# Mutating a nanobody against an AIG2-like domain

The target was a gamma-glutamylcyclotransferase AIG2-like domain-containing protein from Candidatus Pelagibacteraceae.

Target sequence: MIKALFVYGSLQPGAENEKYLKHIKGSWKEGYVLGNLVTEGWGSKIGFPVIRLNNKGDQIKGWLLESDELDRNWKMLDEFEGEEYKRSVTDIYLKDGSKQLAYIYELNE

Starting nanobody (VHH) sequence: QVQLQESGGGLVQAGGSLRLSCAASGSTLSRKRVGWYRQAPGKQREFVAISAGGHLQYAGSVKGRFTISRDNAKNTVYLQMNSLEPEDTAVYYCNVRIKKKEYWGQGTQVTVSA

Structure prediction before any mutation:
Amino acid sequence: MIKALFVYGSLQPGAENEKYLKHIKGSWKEGYVLGNLVTEGWGSKIGFPVIRLNNKGDQIKGWLLESDELDRNWKMLDEFEGEEYKRSVTDIYLKDGSKQLAYIYELNE
Amino acid sequence: QVQLQESGGGLVQAGGSLRLSCAASGSTLSRKRVGWYRQAPGKQREFVAISAGGHLQYAGSVKGRFTISRDNAKNTVYLQMNSLEPEDTAVYYCNVRIKKKEYWGQGTQVTVSA
Repeated sequence: MIKALFVYGSLQPGAENEKYLKHIKGSWKEGYVLGNLVTEGWGSKIGFPVIRLNNKGDQIKGWLLESDELDRNWKMLDEFEGEEYKRSVTDIYLKDGSKQLAYIYELNE
Repeated sequence: QVQLQESGGGLVQAGGSLRLSCAASGSTLSRKRVGWYRQAPGKQREFVAISAGGHLQYAGSVKGRFTISRDNAKNTVYLQMNSLEPEDTAVYYCNVRIKKKEYWGQGTQVTVSA
């Protein structure tokens, strides 16, 4: 069971929506995921970062949250992200050179 | 068929407030991307506010004065407009994105007098 979420936008520590994760007890690590930020229409010009996962894409920096409490928070997080995002699993690359599977909110194609 | 109906526009003095409503039929607005745009005579339509799920963004000219919100039970999105200025005079349009397609209302006129 995957107990990790990677965030790369407004849910990050210090970002405008960190409050949705601040109550979740866990550990935070910096890392990146491979993909490309979508530059379509309203998203690209009005500041909603959305990734399209791509193993040959850019290194998109963000934060990995590991927590046993994520299971009871997925419904709230899915509702917050809305239909422009979908929750998927991907490799996250950590600063120590390791990689780890985590959930991520990516573009809902 | 998806339809959007704006209401709540009108004439208001500078410094005043209005709340615009956009009621949707034919689809739920829950978790959809919804927004407000405006167009003054002879000008291009411009972005005002957007809500994509819980993500909110505002045009710099309205930040701090306008608030987008929604009531999913009423299938309605709102724009609360405070501290209105004559430069806010425009037709305001509601917009929603459903399955990659955008839908627009007919617009509601907001006129702010000095």

The site on the target combined helical Trp42 and Ile46 and loop residue Phe48 with an acidic stretch from Asp78 to Glu84, which includes Phe80. The nanobody met it mainly through CDR1 and CDR2, while CDR3 reached target Glu84, Asn108 and Glu109.

All structures and binding effects here were computed, and none was measured. Numbering is sequential along each chain, without an antibody scheme. Every mutation was made in the nanobody, starting from the best design so far, called the parent sequence.

## Step 1: I50V and L56I

In CDR2, Ile50 rested against target Trp42 and Ile46, while Leu56 grazed target Glu16 and Phe48. The variant's estimated affinity was close to that of the parent sequence, which was retained. Val50 only brushed Ile46, and Ile56 only Phe48, suggesting some latitude in these hydrophobic side chains.

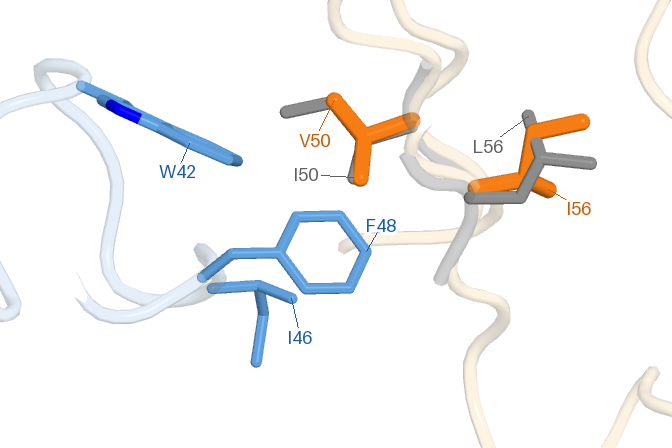
I50V and L56I near target Trp42, Ile46 and Phe48, with old side chains gray, new ones orange and target residues blue. Here and below, any dashes link polar atoms that lie close in one sampled model; the text counts only contacts that most of the models share.

## Step 2: G54L and K100Q

Gly54 in CDR2 made a backbone-to-backbone hydrogen bond with target Phe80. Lys100 in CDR3 bonded to the backbone of target Asn108 and lay against Glu109. The predicted outcome was a large loss of engagement, with no reliable binding pose. Leucine may have crowded the backbone contact, although Lys100's charge was also removed.

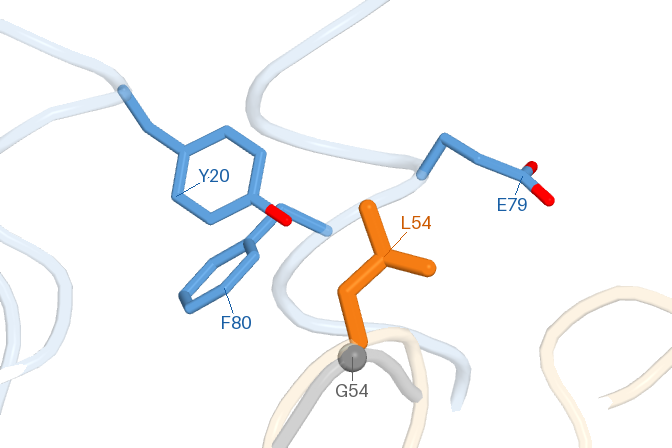
G54L near target Tyr20, Glu79 and Phe80.

## Step 3: G53S and G54D

Gly53 skimmed target residues Glu79 to Gly82, beside Gly54's bond to Phe80. After these mutations, the binder was predicted to hold on far more loosely than the parent sequence, and could not be placed confidently. Aspartate would bring negative charge to an acidic surface, but the two effects were not separated.

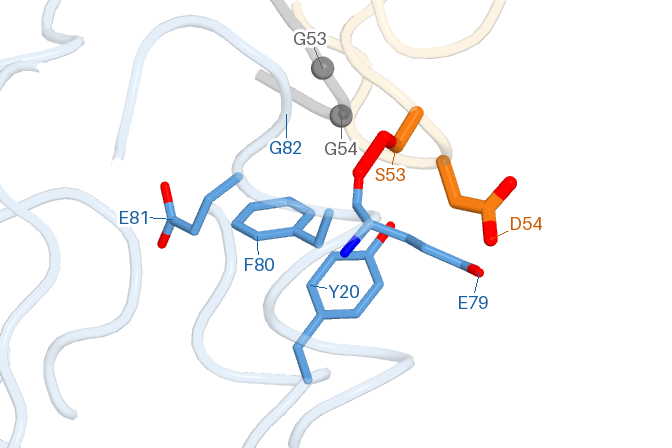
G53S and G54D beside target Glu79, Phe80, Glu81 and Gly82.

## Step 4: R33A and Q57K

Arg33 in CDR1 lay against target Trp42 and Glu84. Gln57 in CDR2 touched target Ile46 and Phe48 and bonded to the Ile46 backbone. Estimated affinity stayed near that of the parent sequence, so neither mutation was kept.

Ala33 still touched Trp42, and Lys57 kept its packing but lost the hydrogen bond. In CDR3, Arg97 gained contact with target Trp42 and Lys100 formed a salt bridge with target Glu84, perhaps compensating.

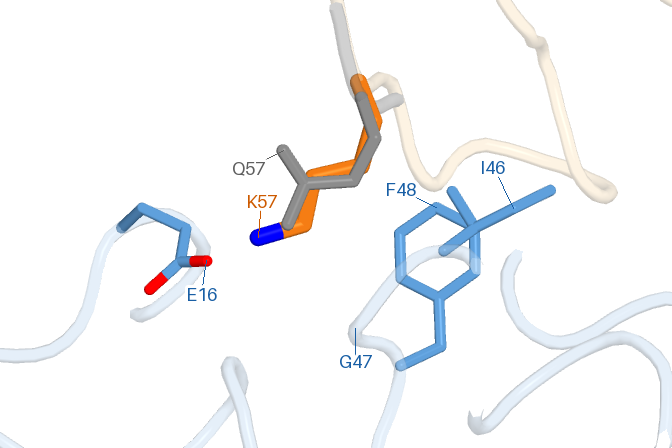
Q57K near target Glu16, Ile46, Gly47 and Phe48.

## Step 5: G54Y and H55I

Next to Gly54's backbone bond, His55 nestled against target Phe48, Phe80, Glu81 and Tyr85 and hydrogen-bonded to Glu81. The computed result was a large loss, without a dependable pose. Isoleucine's side chain cannot hydrogen-bond, and tyrosine adds considerable bulk, so either could have been responsible.

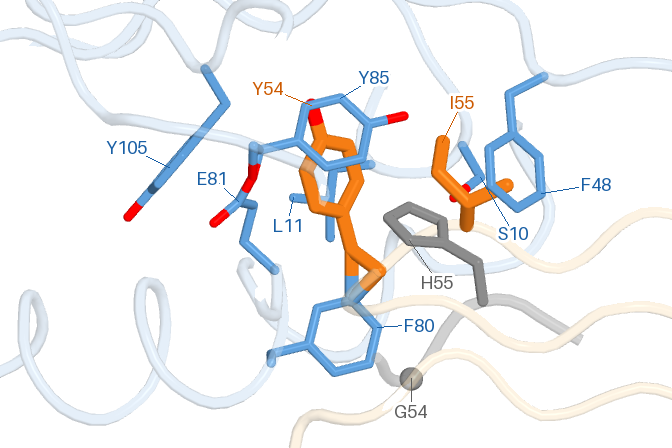
G54Y and H55I near target Phe48, Phe80, Glu81 and Tyr85.

## Step 6: S30K and G54A

Ser30 in CDR1 lightly touched target Glu79 and Glu83, and Gly54 held the target's Phe80 backbone. The variant was expected to grip more loosely than the parent sequence, and its pose was uncertain. The drop was plain, though milder than with larger residues at 54. Even a methyl group may fit poorly there, perhaps because glycine allows backbone angles that other residues resist.

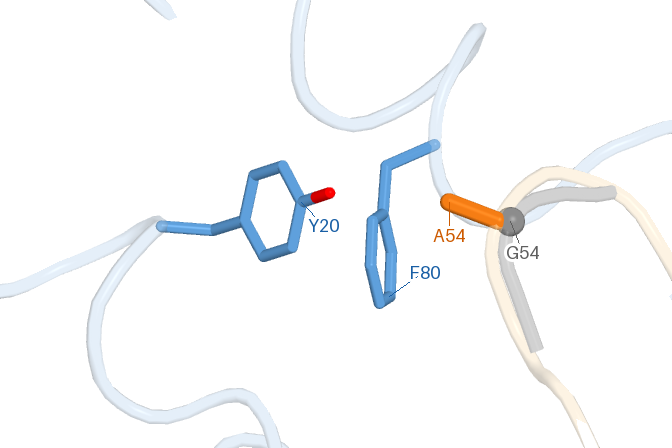
G54A near target Tyr20 and Phe80.

## Step 7: R33F and G53Y

Aromatic rings replaced Arg33, which contacted target Trp42 and Glu84, and Gly53, which skimmed target Glu79 to Gly82. Estimated affinity fell far below that of the parent sequence, and no trustworthy pose emerged. One or both rings may have been too bulky for so close an approach.

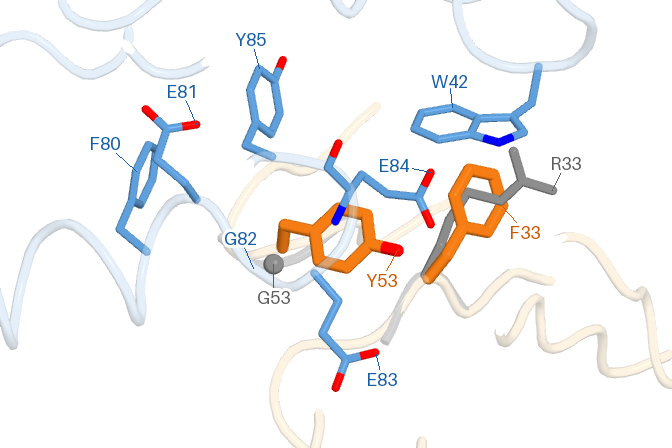
R33F and G53Y laid onto the earlier design's pose, near target Trp42 and Phe80 to Tyr85.

## Step 8: R33M and H55R

Arg33 leaned on target Trp42 and Glu84, while His55 sat among the target's aromatic rings and bonded to Glu81. The predicted outcome for engagement was an improvement, and this variant became the parent sequence.

Met33 kept both contacts. Arg55 still lay against target Phe48, Phe80 and Tyr85, but now formed a salt bridge with Glu81 and a hydrogen bond to Ser10. Its reach and charge plausibly suited this aromatic and acidic patch, though Met33 may have contributed. The gain came despite losing binder Arg31's salt bridge to target Glu83, binder Phe47's contact with target Ile46, and binder Ala52's with target Phe48.

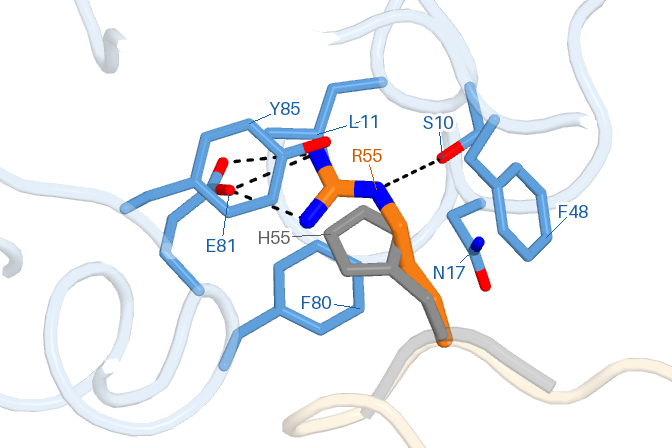
H55R among target Ser10, Phe48, Phe80, Glu81 and Tyr85.

## Step 9: R31H and M33W

Arg31 in CDR1 bonded to the target backbone at Asp78, Gly82 and Glu83 and pressed against Glu79, Gly82 and Glu83. Met33 touched target Trp42 and Glu84. The modelled grip became far looser than that of the parent sequence, with no reliable pose. Histidine lacks arginine's reach, and tryptophan may have crowded position 33.

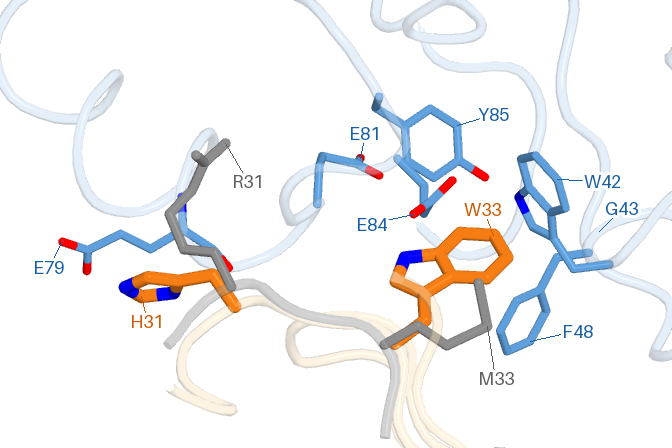
R31H and M33W near target Trp42, Glu79, Glu81 and Glu84.

## Step 10: R31H and K100N

The same Arg31 mutation was paired with a change to Lys100, which now touched target Glu109 and bonded to its backbone. Estimated affinity was lower than that of the parent sequence.

His31 kept the backbone bond to target Glu83 and contact with Glu79, but lost the bonds to Asp78 and Gly82. Asn100 barely reached Glu109, while binder Gln57 gained contact with target Phe48. Shortening two basic side chains probably weakened the hold on this acidic surface.

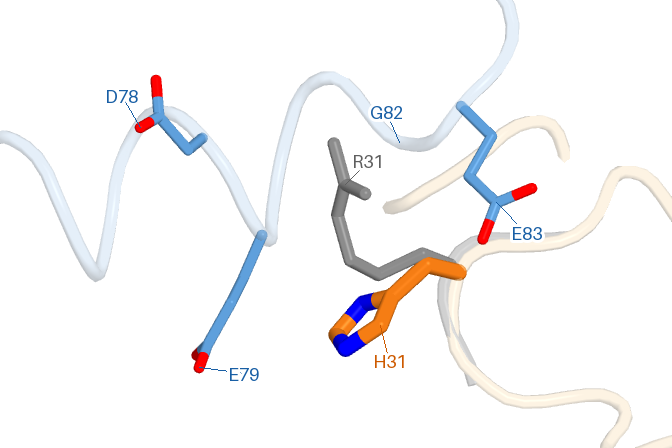
R31H beside target Asp78, Glu79, Gly82 and Glu83.

## Step 11: G35N and A52P

Gly35 in CDR1 had no consistent contact with the target, and Ala52 in CDR2 touched target Trp42. Computed engagement improved, and both mutations entered the parent sequence.

Pro52 contacted target Trp42, Ile46 and Glu84. Binder Phe47 gained contact with target Lys45 and binder Ile50 with Trp42, while Arg55 lost its packing on target Tyr85. Proline may have filled space and stiffened CDR2. Asn35 made no steady contact either, so the interface did not explain any part it played.

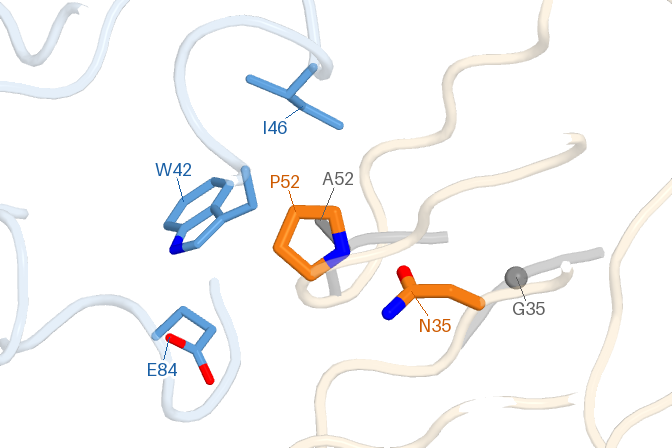
G35N and A52P, shown with target Trp42, Ile46 and Glu84.

## Step 12: S30P and R55Y

Ser30 grazed target Glu83. Arg55 bonded to target Ser10, paired with Glu81 and rested on Phe48 and Phe80. The variant was predicted to hold on far more loosely than the parent sequence, and its placement was unreliable. Tyrosine could not preserve the salt bridge, and proline may have distorted CDR1.

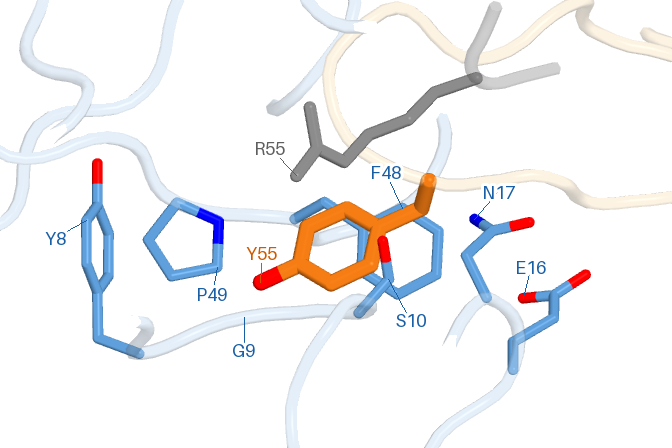
R55Y near target Ser10, Glu16, Asn17 and Phe48.

## Step 13: S30R and G53S

Ser30 only brushed target Glu83, and Gly53 only brushed target Phe80, Glu81 and Gly82. Estimated affinity was higher than that of the parent sequence, and both mutations were carried forward.

Arg30 lay against target Glu79 and formed a salt bridge with it, while Ser53 bonded to that residue's backbone. Binder Arg55 gained a hydrogen bond to target Tyr85 and lost contact with Phe48. Both new residues turned glancing contacts into specific ones, so either may have helped. Ser53's acceptance here suggests that Asp54 was the main problem in step 3.

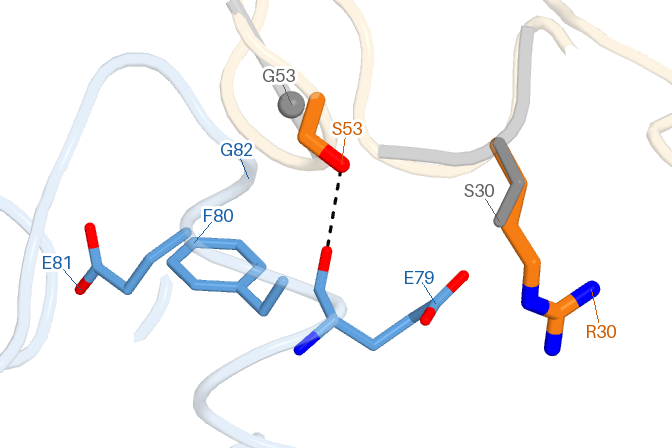
S30R and G53S beside target Glu79, Phe80, Glu81 and Gly82.

## Step 14: G54Q and R55H

Gly54 bonded to the target's Phe80 backbone, and Arg55 engaged target Ser10, Phe80, Glu81 and Tyr85. The predicted outcome was a large loss, with no dependable pose. Histidine had been accommodated at 55 in the starting design, which points toward Gln54, although giving up arginine probably cost something too.

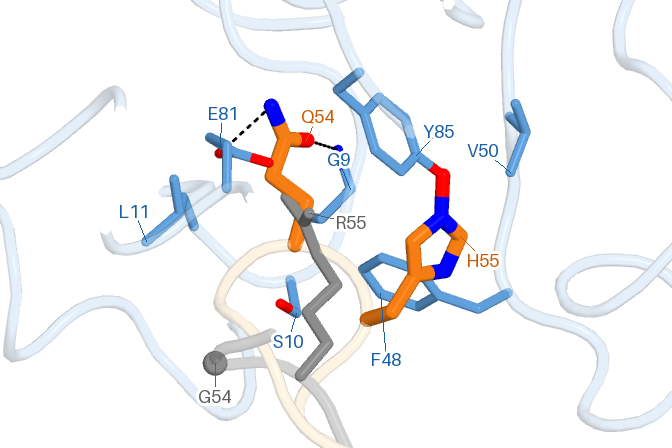
G54Q and R55H near target Ser10, Phe48, Glu81 and Tyr85.

## Step 15: P52F and S53T

Pro52 sat against target Trp42 and Ile46, and Ser53 bonded to the target's Glu79 backbone. The modelled hold was far looser than that of the parent sequence.

Phe52 touched target Trp42, Gly82, Glu84 and Tyr85, and Thr53 bonded to the Phe80 backbone instead. Binder Arg55 gained contact with target Phe48 and backbone bonds to Phe80 and Glu81, but lost Ser10. Gly54's bond to target Phe80 and Arg31's packing on target Glu83 also disappeared. The added bulk apparently shifted CDR2, and the new contacts did not compensate.

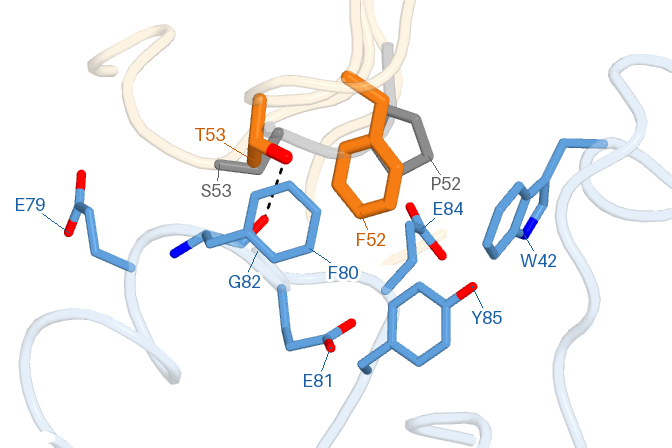
P52F and S53T near target Trp42, Phe80, Gly82, Glu84 and Tyr85.

## Step 16: M33H and S53N

Met33 contacted target Trp42 and Glu84, while Ser53 held the target's Glu79 backbone. Estimated affinity was far below that of the parent sequence, and the pose was uncertain. The result fitted a pattern of poor tolerance for rings at 33 and for residues larger than serine at 53, without separating the two.

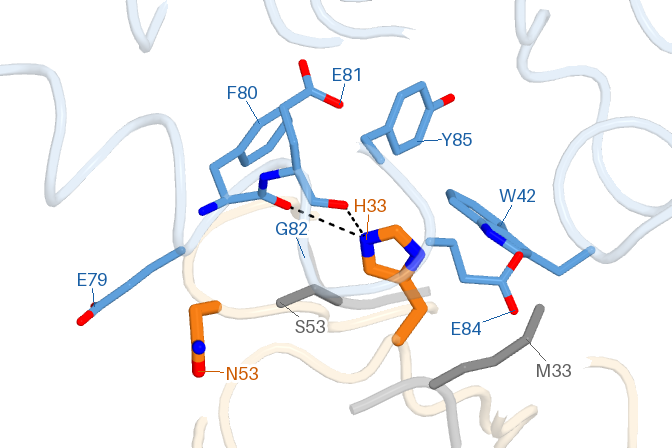
M33H and S53N near target Trp42, Glu79, Phe80 and Glu84.

## Step 17: K32N and R97F

Lys32 in CDR1 formed a salt bridge with target Glu83, as Arg97 in CDR3 did with target Glu84. Computed engagement suffered a large loss, with no reliable pose. Neutral replacements probably left these neighboring acids without their charge partners.

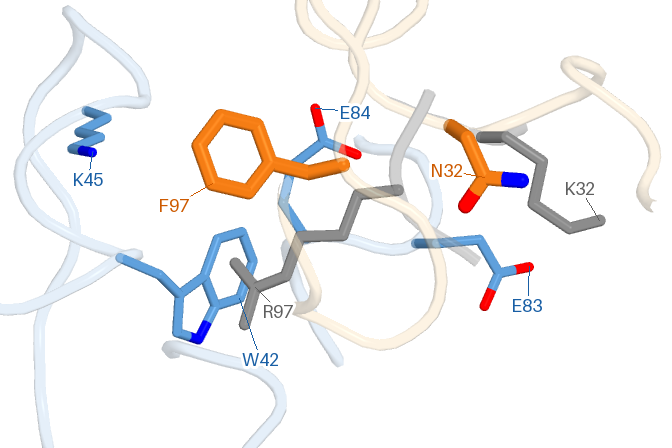
K32N and R97F near target Trp42, Lys45, Glu83 and Glu84.

## Step 18: R31N and R97K

Arg31 had its bonds to the target's Asp78, Gly82 and Glu83 backbone and again formed a salt bridge with Glu83. Arg97 paired with target Glu84. The variant was expected to hold on more loosely than the parent sequence.

Lys97 preserved the salt bridge, whereas Asn31 retained only the backbone bond to Glu83, making it the likelier cause. Elsewhere in the binder, Lys99 gained a backbone hydrogen bond to target Glu83, and Arg55 lost its bond to target Tyr85.

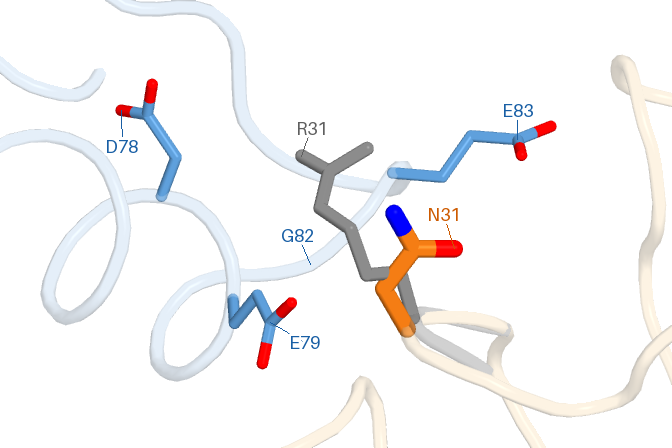
R31N beside target Asp78, Glu79, Gly82 and Glu83.

## Step 19: R31L and L56I

Arg31 engaged target Asp78, Glu79, Gly82 and Glu83, while Leu56 grazed target Ile46 and Phe48. Estimated affinity was far lower than that of the parent sequence, without a trustworthy pose. L56I had been tolerated in step 1, so the likelier cause was leucine at 31, which offers neither charge nor side-chain hydrogen bonds.

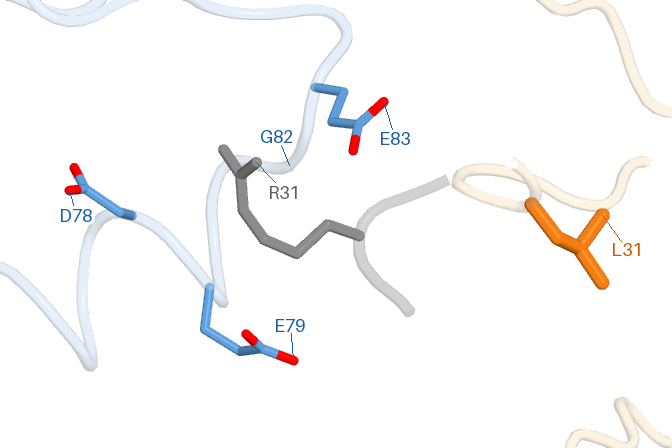
R31L laid onto the earlier design's pose, beside target Asp78, Glu79, Gly82 and Glu83.

## The final design

The best design came from step 13 and carried S30R, R33M, G35N, A52P, G53S and H55R. It was predicted to bind far better than the starting nanobody, and its interface was modelled with confidence.

Final sequence: QVQLQESGGGLVQAGGSLRLSCAASGSTLRRKMVNWYRQAPGKQREFVAISPSGRLQYAGSVKGRFTISRDNAKNTVYLQMNSLEPEDTAVYYCNVRIKKKEYWGQGTQVTVSA

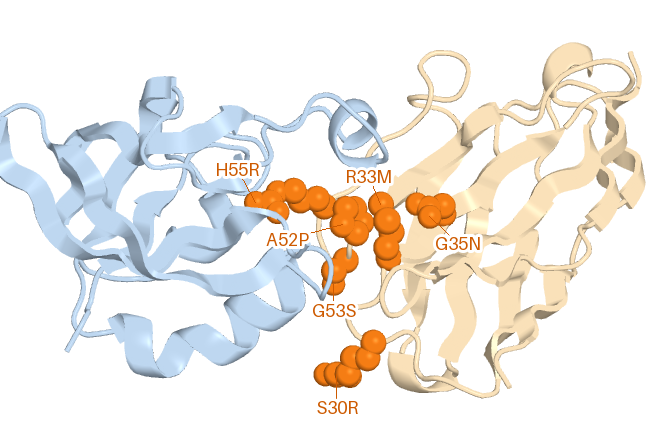
The final complex, with the target pale blue, the binder pale orange and side chains that differ from the start as orange spheres.

## What this target wants from a binder

Mutations always came in pairs, so individual preferences remain inferences. The predictions favored long, positively charged side chains facing the target's acids: Arg30 at Glu79, Arg31 and Lys32 at Glu83, Arg55 at Glu81, and Arg97, or possibly lysine, at Glu84. Arginine seemed especially suited to binder positions 31 and 55, where it also made hydrogen bonds. Binder Lys100 added contact with target Asn108 and Glu109.

Against target Trp42 and Ile46, the predictions favored modest hydrophobic residues such as Met33, Ile50 and Pro52. Along the target's Glu79 and Phe80 backbone, they favored the small Ser53 and Gly54.

They disfavored every tested replacement of binder Gly54 or Arg31, aromatic rings at 33 or 52, residues larger than serine at 53, isoleucine or tyrosine at 55, and removing the charges at 32 and 97 together.